# Reshaping an antibody interface against mL53

The starting design was an antibody Fv directed at the large ribosomal subunit protein mL53 from Schizosaccharomyces pombe.

Target sequence: MIFGYINKLSILNVNPFSKASQSAKLLLAVASKETSNSLYGLNLITSLASKDTNSKPSVEVVYKDGKKLTVDPTKMNIGRLTELIDDYSKTLKFKEMMQK

Starting design: VH: EVQLVESGGGLVQPGGSLRLSCAASGFTFSKYSMNWVRQAPGKGLEWVGEIRNGDPPDTTHYAESVKGRFTISRDDSKNSLYLQMNSLKTEDTAVYYCARLDDGYYSDDDDDDDEQPWGQGTTVTVSS VL: DIVMTQTPLSLSVTPGQPASISCKSSQSVTLYGLVTYLNWVLQKPGQSPQRLIYEGSKRDSGVPDRFSGSGSGTDFTLKISRVEAEDVGVYYCMQTKKRPTFGQGTKLEIK

Co-folded model of the target and the binder:
């Protein structure tokens, strides 16, 4: 995964007992394991779902240029989820390369 | 019952064109990326291309051997996948399968996510 | 593209004896050490392909437990503990981590 162009990653309302949260749980594992707060200044925010709120899982990305992406993690597997997040990082990487 | 049914195969001369169709049923077609896979006589399976579900819709990718000649499209309202084949070569002679290979999403009611349906295939013969 | 290499390409097995098929990928098909995108697919004579094993080691519904998959990263093995007549066909390993690619196939025949 490409974290160098992301300012904030929010993985919200994760239900550890639901299949529907599987991609969100895997993304949290990837982000926690590989990103570390010291590498890129990434602000990683997470929350657990409460059964009494019926909260829906959500993934929110704020890139270094201020673009925001909101993704429903229940609608894709981890491979697709990380690809979708990486797609915009790749455009920022390309822009950075072309400025010189 | 999950099913994929291909049609549109036939005999065509080199340089000709054919359009293959794949009718899907028994699952939420718009949830999945779809693939074309072919098998030349006596040979192994070869991935031809994919069309992705989602936003932006209908992003396509192709094997290098067919890029520029083949076009994949889909119509989610008709649960249908298409392969337009132009500038056909004798090397394109094969059985063509549509398949749902490994894409979808998790749901608490999603038993159909554990399947990998393949169609029965449609034969394309490119011969002078 | 990820190249999938199978060995052997052909097997001839006496009924009741074990069989083993190796698959090596040119790059890891395990994403982040968490998800393995390795499938084993059987094409019986005159039939369409059907998946037997997903995620490297998980059997699809209805697949007999004499079929087992193992391995991780780049090295995978399909084993059949006791080959039966209905097991004849061509076995493919296939990855879906990136653009789908297939091994060359291993033809299993009965002696």
């Amino acid at each position: 995964m490409i974290f160098g162009y992301i300012n904030k990653l929010s993985i919200l309302n994760v239900n550890p007992f639901s299949k529907a949260s599987q991609s969100a749980k895997l993304l949290l594992a990837v982000a926690s394991k590989e990103t570390s707060n010291s590498l890129y200044g990434l602000n990683l925010i997470t929350s657990l779902a409460s059964k009494d709120t019926n909260s829906k899982p959500s993934v929110e990305v704020v890139y270094k240029d201020g673009k925001k992406l909101t993704v429903d993690p229940t609608k894709m597997n981890i491979g697709r989820l990380t690809e979708l997040i990486d797609d915009y990082s790749k455009t920022l990487k390309f822009k950075e390369m072309m400025q010189k | 019952e999950v099913q994929l049914v291909e049609s549109g195969g036939g005999l065509v001369q080199p340089g000709g064109s054919l359009r293959l169709s794949c009718a899907a049923s028994g699952f939420t077609f718009s949830k999945y990326s779809m693939n074309w896979v072919r098998q030349a006589p006596g040979k192994g399976l070869e991935w031809v291309g994919e069309i992705r579900n989602g936003d932006p819709p209908d992003t396509t990718h192709y094997a290098e051997s067919v890029k520029g000649r083949f076009t994949i499209s889909r119509d989610d309202s008709k649960n249908s996948l298409y392969l337009q084949m132009n500038s056909l070569k004798t090397e394109d002679t094969a059985v063509y399968y549509c398949a749902r290979l490994d894409d979808g999403y998790y749901s608490d009611d999603d038993d159909d996510d554990d399947e990998q349906p393949w169609g029965q295939g449609t034969t394309v013969t490119v011969s002078s | 593209d990820i190249v999938m290499t199978q060995t052997p390409l052909s097997l001839s097995v006496t009924p009741g004896q074990p069989a083993s098929i190796s698959c090596k990928s040119s790059q890891s098909v395990t994403l982040y050490g968490l998800v393995t995108y390795l499938n084993w697919v059987l094409q019986k004579p005159g039939q369409s392909p059907q998946r037997l094993i997903y995620e490297g080691s998980k059997r699809d519904s209805g697949v007999p437990d004499r079929f087992s998959g193992s391995g991780s990263g780049t090295d995978f093995t399909l084993k059949i503990s006791r080959v039966e007549a209905e097991d004849v066909g061509v076995y493919y390993c296939m990855q879906t981590k990136k653009r789908p690619t297939f091994g060359q196939g291993t033809k299993l025949e009965i002696k």

Numbering is sequential along each chain. Binder residues are marked VH or VL, and all others belong to the target. Structures and binding changes alike came from computer predictions of each variant's interface, not from measurements.

The Fv sat on mL53 mainly through CDR-H3 and CDR-L1. In CDR-H3, VH Y105 lay against target T74, K75 and M76, and VH Y106 against Q22 and N77. VH D108 hydrogen-bonded to S18 and the K19 backbone, while VH D110 formed a salt bridge with K19. In CDR-L1, VL Y32 covered M1, V30 and T82, VL L34 and V35 met L26, and VL Y37 reached G79. From CDR-H2, VH R52 paired with E83, close to the like charge of R80.

## 1. VL Y37V

This substitution removed the tyrosine's hydrogen bond to the target G79 backbone. Predicted binding stayed about the same, so the starting design remained the parent, the best design so far. Valine made no steady contact, but VH D55 gained a salt bridge with K75, which may have compensated.

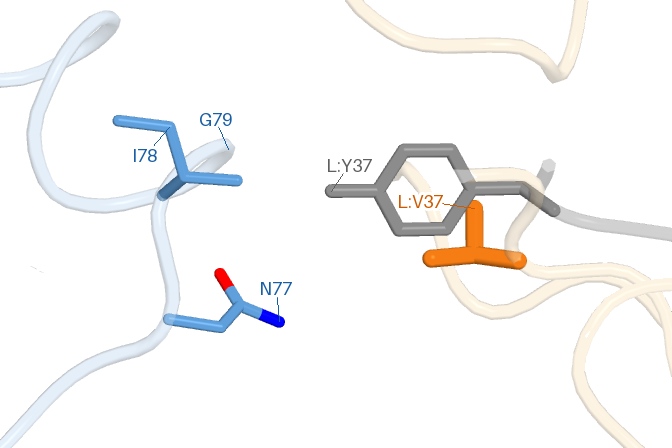
VL Y37V, with the old side chain in gray, the new one in orange, and target N77, I78 and G79 in blue. In every panel, a dashed line is a polar contact in that particular model; only those that persist from model to model count as bonds in the text.

## 2. VH K31Y, P56L, D111P and Q116N

None of these four residues, spread across the VH loops, had steadily touched the target. Together the substitutions were predicted to strengthen binding, and this design became the parent. VH L56 now rested on R80 and VH Y31 grazed K75, while the other two made no lasting contact. Leucine plausibly helped by covering the hydrocarbon part of the arginine, though its effect was not isolated.

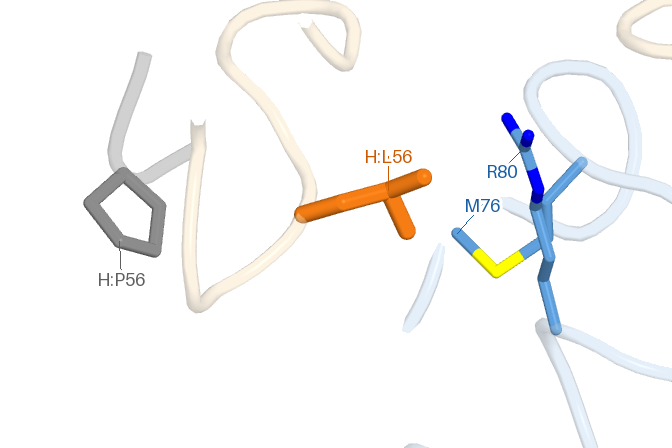
VH P56L near target M76 and R80, with the old binder laid onto the new pose.

## 3. VH L56W and P57I; VL L31V and Y32V

VH L56 had rested on R80, VH P57 had brushed D87, and VL L31 had skimmed I78 and G79. VL Y32 had covered M1, V30 and T82, hydrogen-bonding to the last. The set was predicted to weaken binding greatly and was dropped. The Fv could not be placed reliably, so losing the tyrosine's broad contact is only a possible cause.

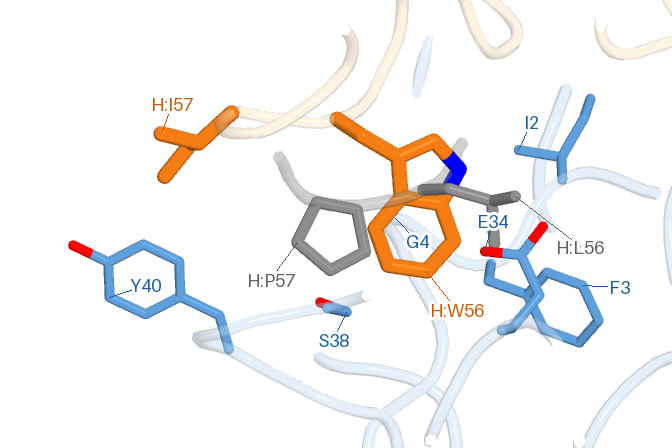
VH L56W and P57I near target F3, E34 and Y40, with the old binder laid onto the new pose.

## 4. VH D55G and Y105P; VL T30E

VH D55 had formed a salt bridge with K75, VH Y105 had leaned on the same lysine, and VL T30 had no steady partner. Predicted binding weakened, and the parent stayed. VH P105 touched K75 and M76, but VH G55 and VL E30 held nothing, and VH D108 lost its hydrogen bonds. Proline restricts the backbone and may have bent CDR-H3 away from S18 and K19.

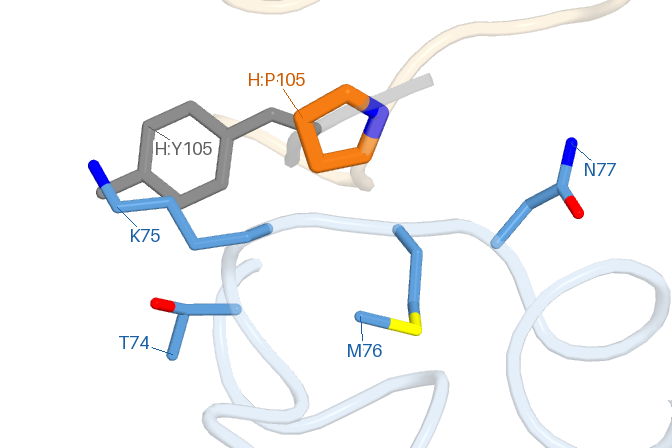
VH Y105P beside target T74, K75, M76 and N77.

## 5. VL G56A

This CDR-L2 glycine had no stable target contact. Alanine left predicted binding essentially unchanged and was not kept. It made no contact either, and although VH Y106 gained some with T74 and M76, the extra methyl group probably lay too far away to matter.

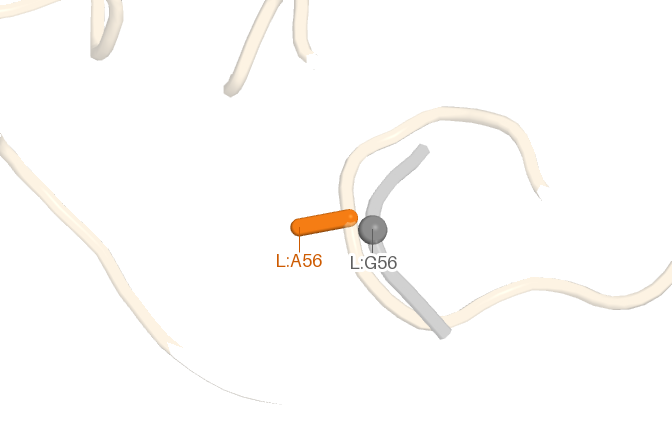
VL G56A, with no target residue close enough to draw.

## 6. VH S33Q, D55N and G104N; VL V35L

In the parent, VH S33 hydrogen-bonded to R80, VH D55 paired with K75, VH G104 grazed N77, and VL V35 sat against L26 and I78. These substitutions were predicted to weaken binding sharply and were discarded. No trustworthy pose emerged, though enlarging several side chains at once may have crowded the interface.

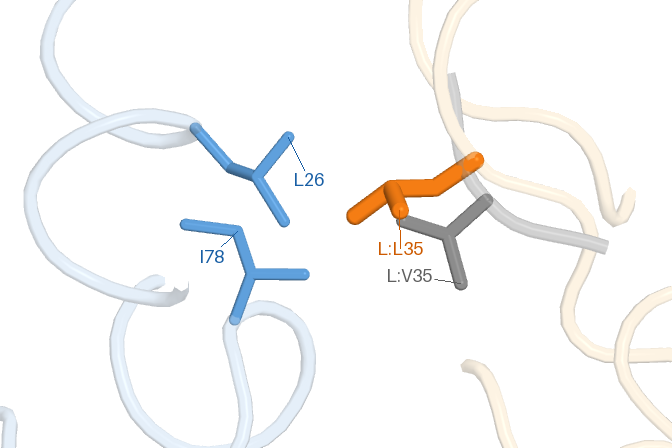
VL V35L beside target L26 and I78.

## 7. VH S33W, D102Y and Y105W

Large aromatics replaced VH S33, which had bonded to R80, VH D102, which had brushed N77 and R80, and VH Y105, which had lain on K75. Predicted binding fell steeply, leaving the parent in place. The new pose was uncertain. One possibility is that the space around R80 suited the smaller polar residues better.

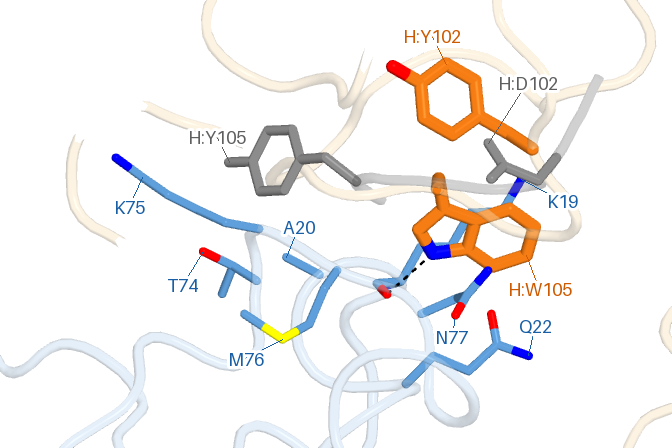
VH Y105W and D102Y near target K19, Q22, K75 and N77.

## 8. VH D55Y, Y106D and D108I; VL Y32R

VH D55 had paired with K75, VH Y106 had met K19 and Q22, VH D108 had bonded to S18 and the K19 backbone, and VL Y32 had covered M1, V30 and T82. The combination was predicted to weaken binding severely and was set aside. Its contacts could not be read reliably, but removing aromatic packing and hydrogen bonds across several loops was a likely cost.

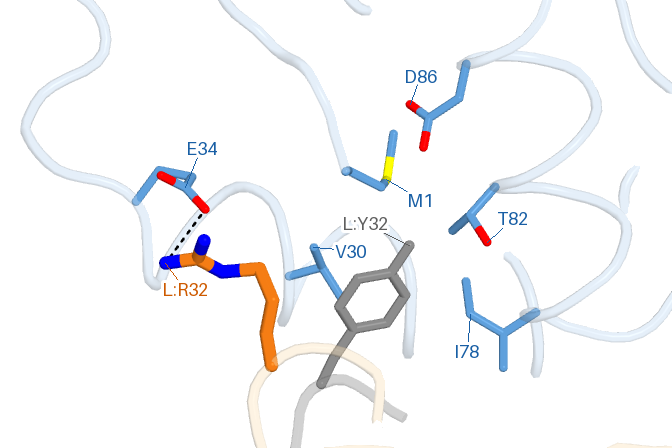
VL Y32R among target M1, V30, I78 and T82.

## 9. VH D102E, Y106W and D108S; VL L34W

VH D102 had lightly touched N77 and R80, VH Y106 had lain against K19 and Q22, and VH D108 had held S18 and K19. VL L34 had nestled against L26, A29 and V30. Much weaker binding was predicted, and the parent was retained. With no dependable pose the cause stayed open, although even chemically similar replacements change a side chain's reach.

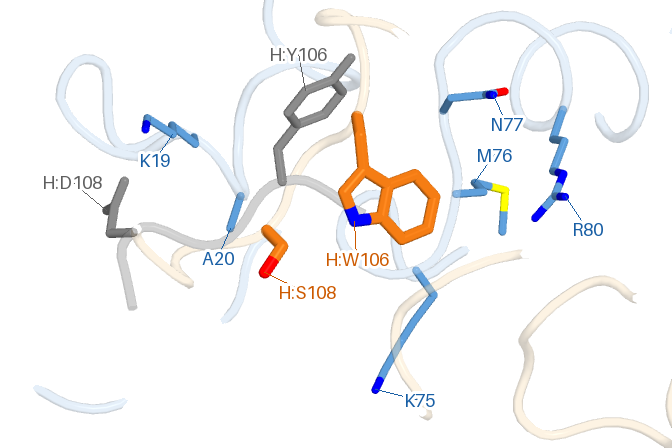
VH Y106W and D108S near target K19, A20 and N77, with the old binder laid onto the new pose.

## 10. VH D55W and D108V; VL Y32M

Hydrophobic residues replaced VH D55, the partner of K75, and VH D108, the partner of S18 and K19. Methionine replaced the VL Y32 ring over M1, V30 and T82. This was predicted to weaken binding greatly and was not carried forward. The pose was unreliable, but these side chains could not reproduce the original polar bonds, which may have contributed.

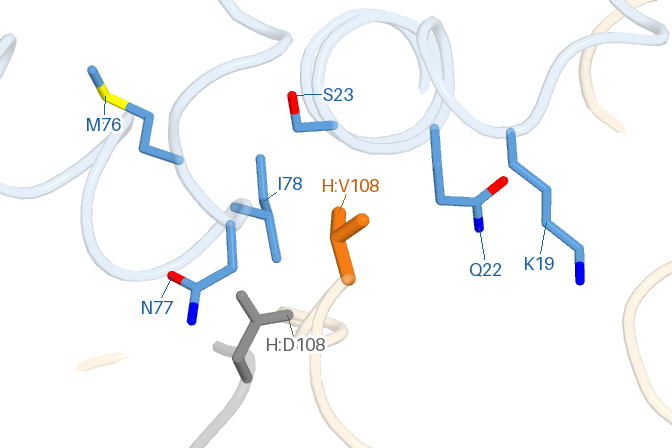
VH D108V near target K19, Q22 and S23, with the old binder laid onto the new pose.

## 11. VH E50W and N53D; VL L34W

VH E50 had formed a salt bridge with R80, VH N53 had bonded to the K75 backbone, and VL L34 had touched L26, A29 and V30. The prediction was weaker binding, so the parent stood. No clear placement emerged. Losing an acid beside R80 or the asparagine's hydrogen-bond donor could have mattered, as could the added bulk.

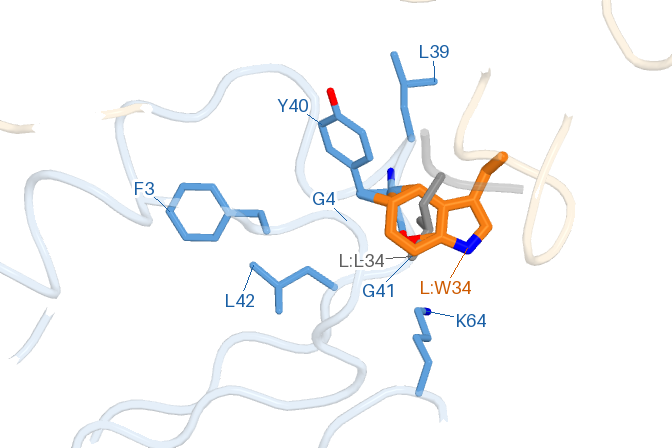
VL L34W near target F3, L39 and Y40, with the old binder laid onto the new pose.

## 12. VH Y32F and P57K; VL V29L

VH P57 had grazed D87, while VH Y32 and VL V29 had no regular target contact. The trio was predicted to strengthen binding and gave the new parent. None of the new side chains steadily touched mL53. However, VH L56 now reached L84 and VH G104 made a backbone-to-backbone hydrogen bond with M76, although VH D55 approached the like-charged D72. The benefit was probably indirect, through how the loops settled.

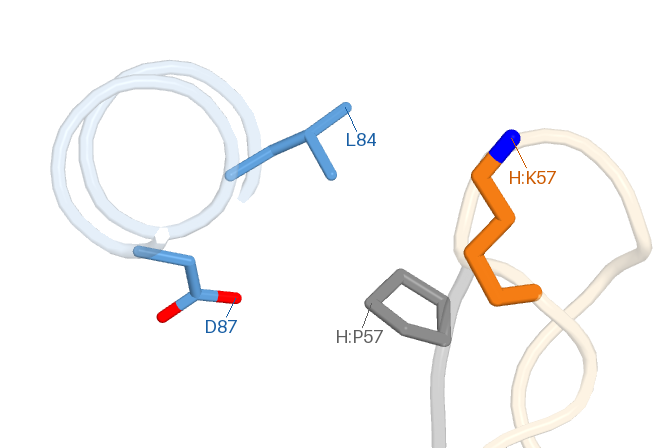
VH P57K near target L84 and D87.

## 13. VH Y31G and D103G; VL L31H

VH Y31 had rested on K75, with VH D103 just reaching N77 and VL L31 just reaching G79. Predicted binding dropped sharply, and the design was rejected. VL H31 met T82 and the VH G103 backbone bonded to N77, but VH G31 only skimmed K75, and VH R52 no longer lay against R80. The glycines may have cost packing and loosened the loops.

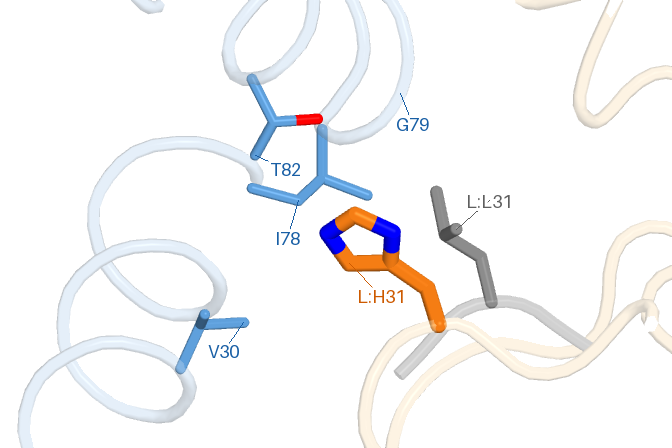
VL L31H beside target V30, I78, G79 and T82.

## 14. VH R52Q, L56K, G104Y and P111D

VH R52 had lain against R80 and paired with E83, and VH L56 had covered M76, R80 and L84. VH G104 had bonded to the M76 backbone, while VH P111 had no steady partner. These substitutions were predicted to weaken binding greatly and were dropped. The pose was unresolved, but losing the salt bridge and putting lysine beside R80 were plausible penalties.

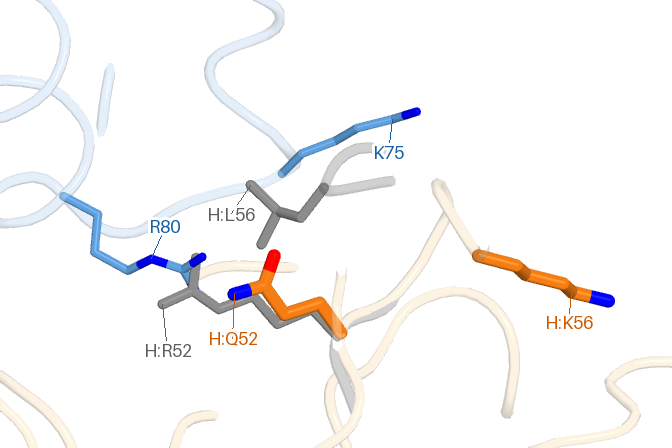
VH R52Q and L56K near target K75 and R80, with the old binder laid onto the new pose.

## 15. VH D55G, L56P, Y105P and Y106P

VH D55 and Y105 had both contacted K75, and VH L56 had covered M76, R80 and L84. VH Y106 had spanned K19, A20, Q22, M76 and N77, with a backbone bond to T74. A large loss of binding was predicted, so the parent remained. VH G55 and P56 lost hold of the target. VH P105 touched K75 and M76, while VH P106 touched Q22 and bonded to the A20 backbone. Reduced packing and altered loop shapes probably both counted.

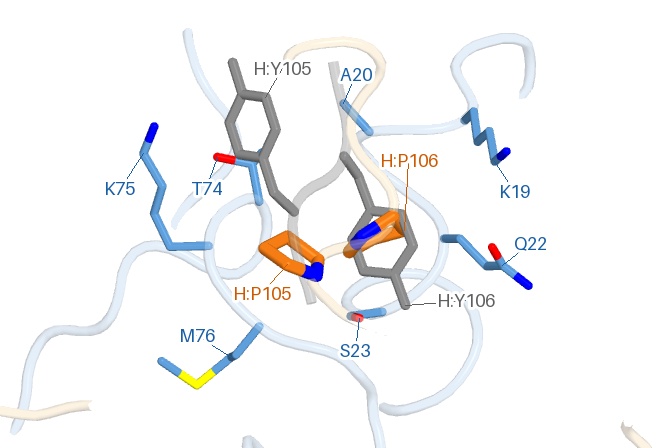
VH Y106P and Y105P near target A20, Q22, K75 and M76.

## 16. VH G104Y

Here the glycine that bonded to the M76 backbone was replaced alone. Binding was predicted to stay much the same, and the substitution was not adopted. Tyrosine lay against M76, N77 and R80 and hydrogen-bonded to R80, but VH L56 lost L84 and VH Y106 lost its bond to T74. Gains and losses may have cancelled, which also suggests this substitution alone did not explain design 14.

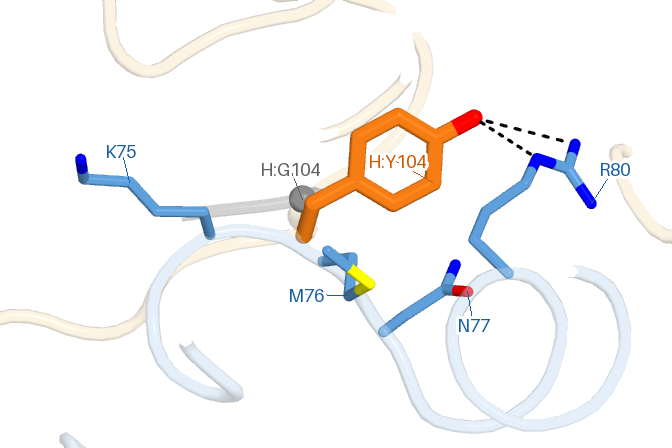
VH G104Y beside target M76, N77 and R80.

## 17. VH R52L

The arginine had paired with E83 while lying against the like-charged R80. Leucine was predicted to weaken binding and was not kept. It preserved the R80 packing but lost the salt bridge, and CDR-H3 contacts shifted. The attraction to E83 apparently outweighed any repulsion from R80.

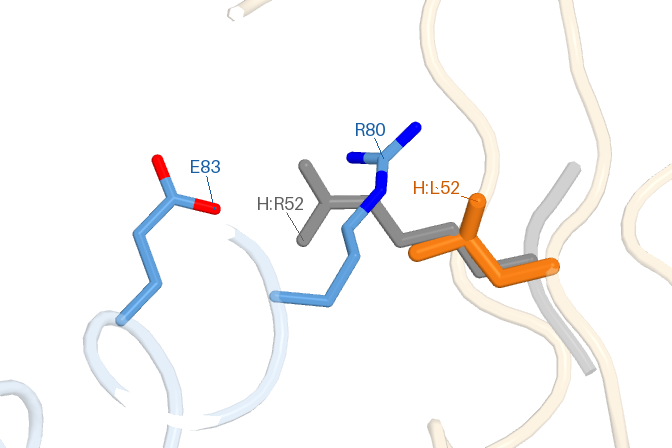
VH R52L beside target R80 and E83.

## 18. VL K97L

This CDR-L3 lysine had only brushed R80. Replacing it was predicted to strengthen binding, and the substitution was kept. Leucine made no steady contact, but VL Y37 gained packing and a hydrogen bond with N77, and VH Y106 settled against T74. VH D55 lost its salt bridge with K75. Removing a positive charge near R80 may have eased repulsion and let neighbouring residues fit better.

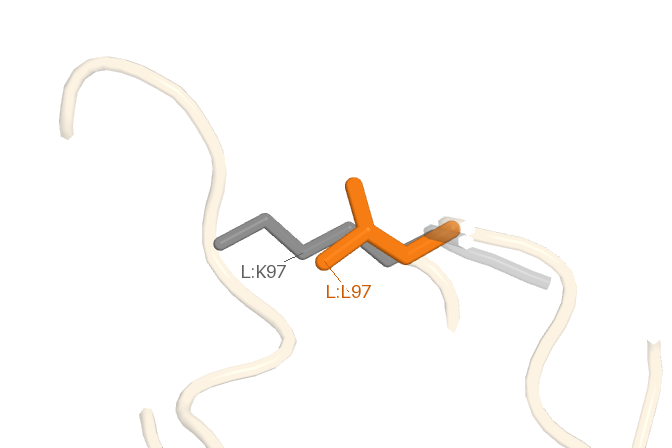
VL K97L, with no target residue close enough to draw.

## The resulting Fv

Design 18 was the best overall, with a confidently modelled interface and much stronger predicted binding than the start. It carried VH K31Y, Y32F, P56L, P57K, D111P and Q116N, plus VL V29L and K97L.

Final design: VH: EVQLVESGGGLVQPGGSLRLSCAASGFTFSYFSMNWVRQAPGKGLEWVGEIRNGDLKDTTHYAESVKGRFTISRDDSKNSLYLQMNSLKTEDTAVYYCARLDDGYYSDDDPDDDENPWGQGTTVTVSS VL: DIVMTQTPLSLSVTPGQPASISCKSSQSLTLYGLVTYLNWVLQKPGQSPQRLIYEGSKRDSGVPDRFSGSGSGTDFTLKISRVEAEDVGVYYCMQTLKRPTFGQGTKLEIK

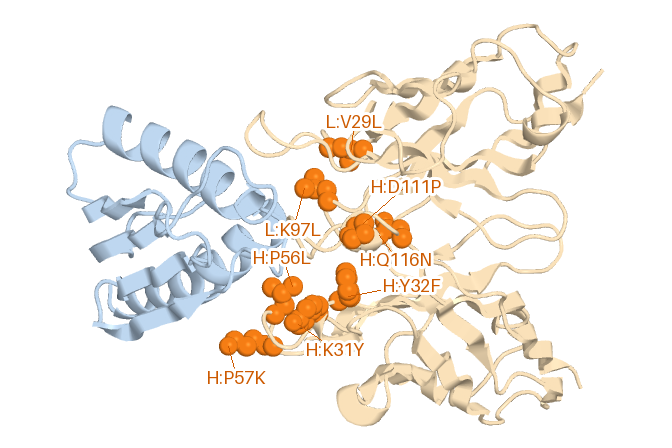
The whole final complex, with the target in pale blue, the binder in pale orange and side chains that differ from the start as orange spheres.

## What mL53 wants from a binder

Around target R80, the predictions favored nonpolar cover and well-placed charge: leucine at VH 56 over M76, R80 and L84, aspartate at VH 102 pairing with R80, and arginine at VH 52 reaching E83. The clearest lesson came from single substitutions. Positive charge near R80 was favored at VH 52, where it had an acidic partner, whereas neutral leucine was preferred at VL 97.

Along the target's loops, the favored design placed tyrosines at VH 31 and 105 against K75, and another at VH 106 between the K19 and N77 regions. VH N53 and the backbones of VH D103 and G104 supplied hydrogen bonds. Aspartates served the S18 and K19 edge, with VH D108 hydrogen-bonding and VH D113 and D114 forming salt bridges. On the helical patch around L26, V30, I78 and T82, it kept tyrosine at VL 32 and modest aliphatic residues at VL 34 and 35.

The predictions disfavored combinations that put tryptophan, proline or glycine into contact positions, or replaced VL Y32, VH Y106 or VH D108, although none of those effects was isolated. Extra contacts at one position did not guarantee stronger predicted binding, while substitutions just outside the interface sometimes delivered it.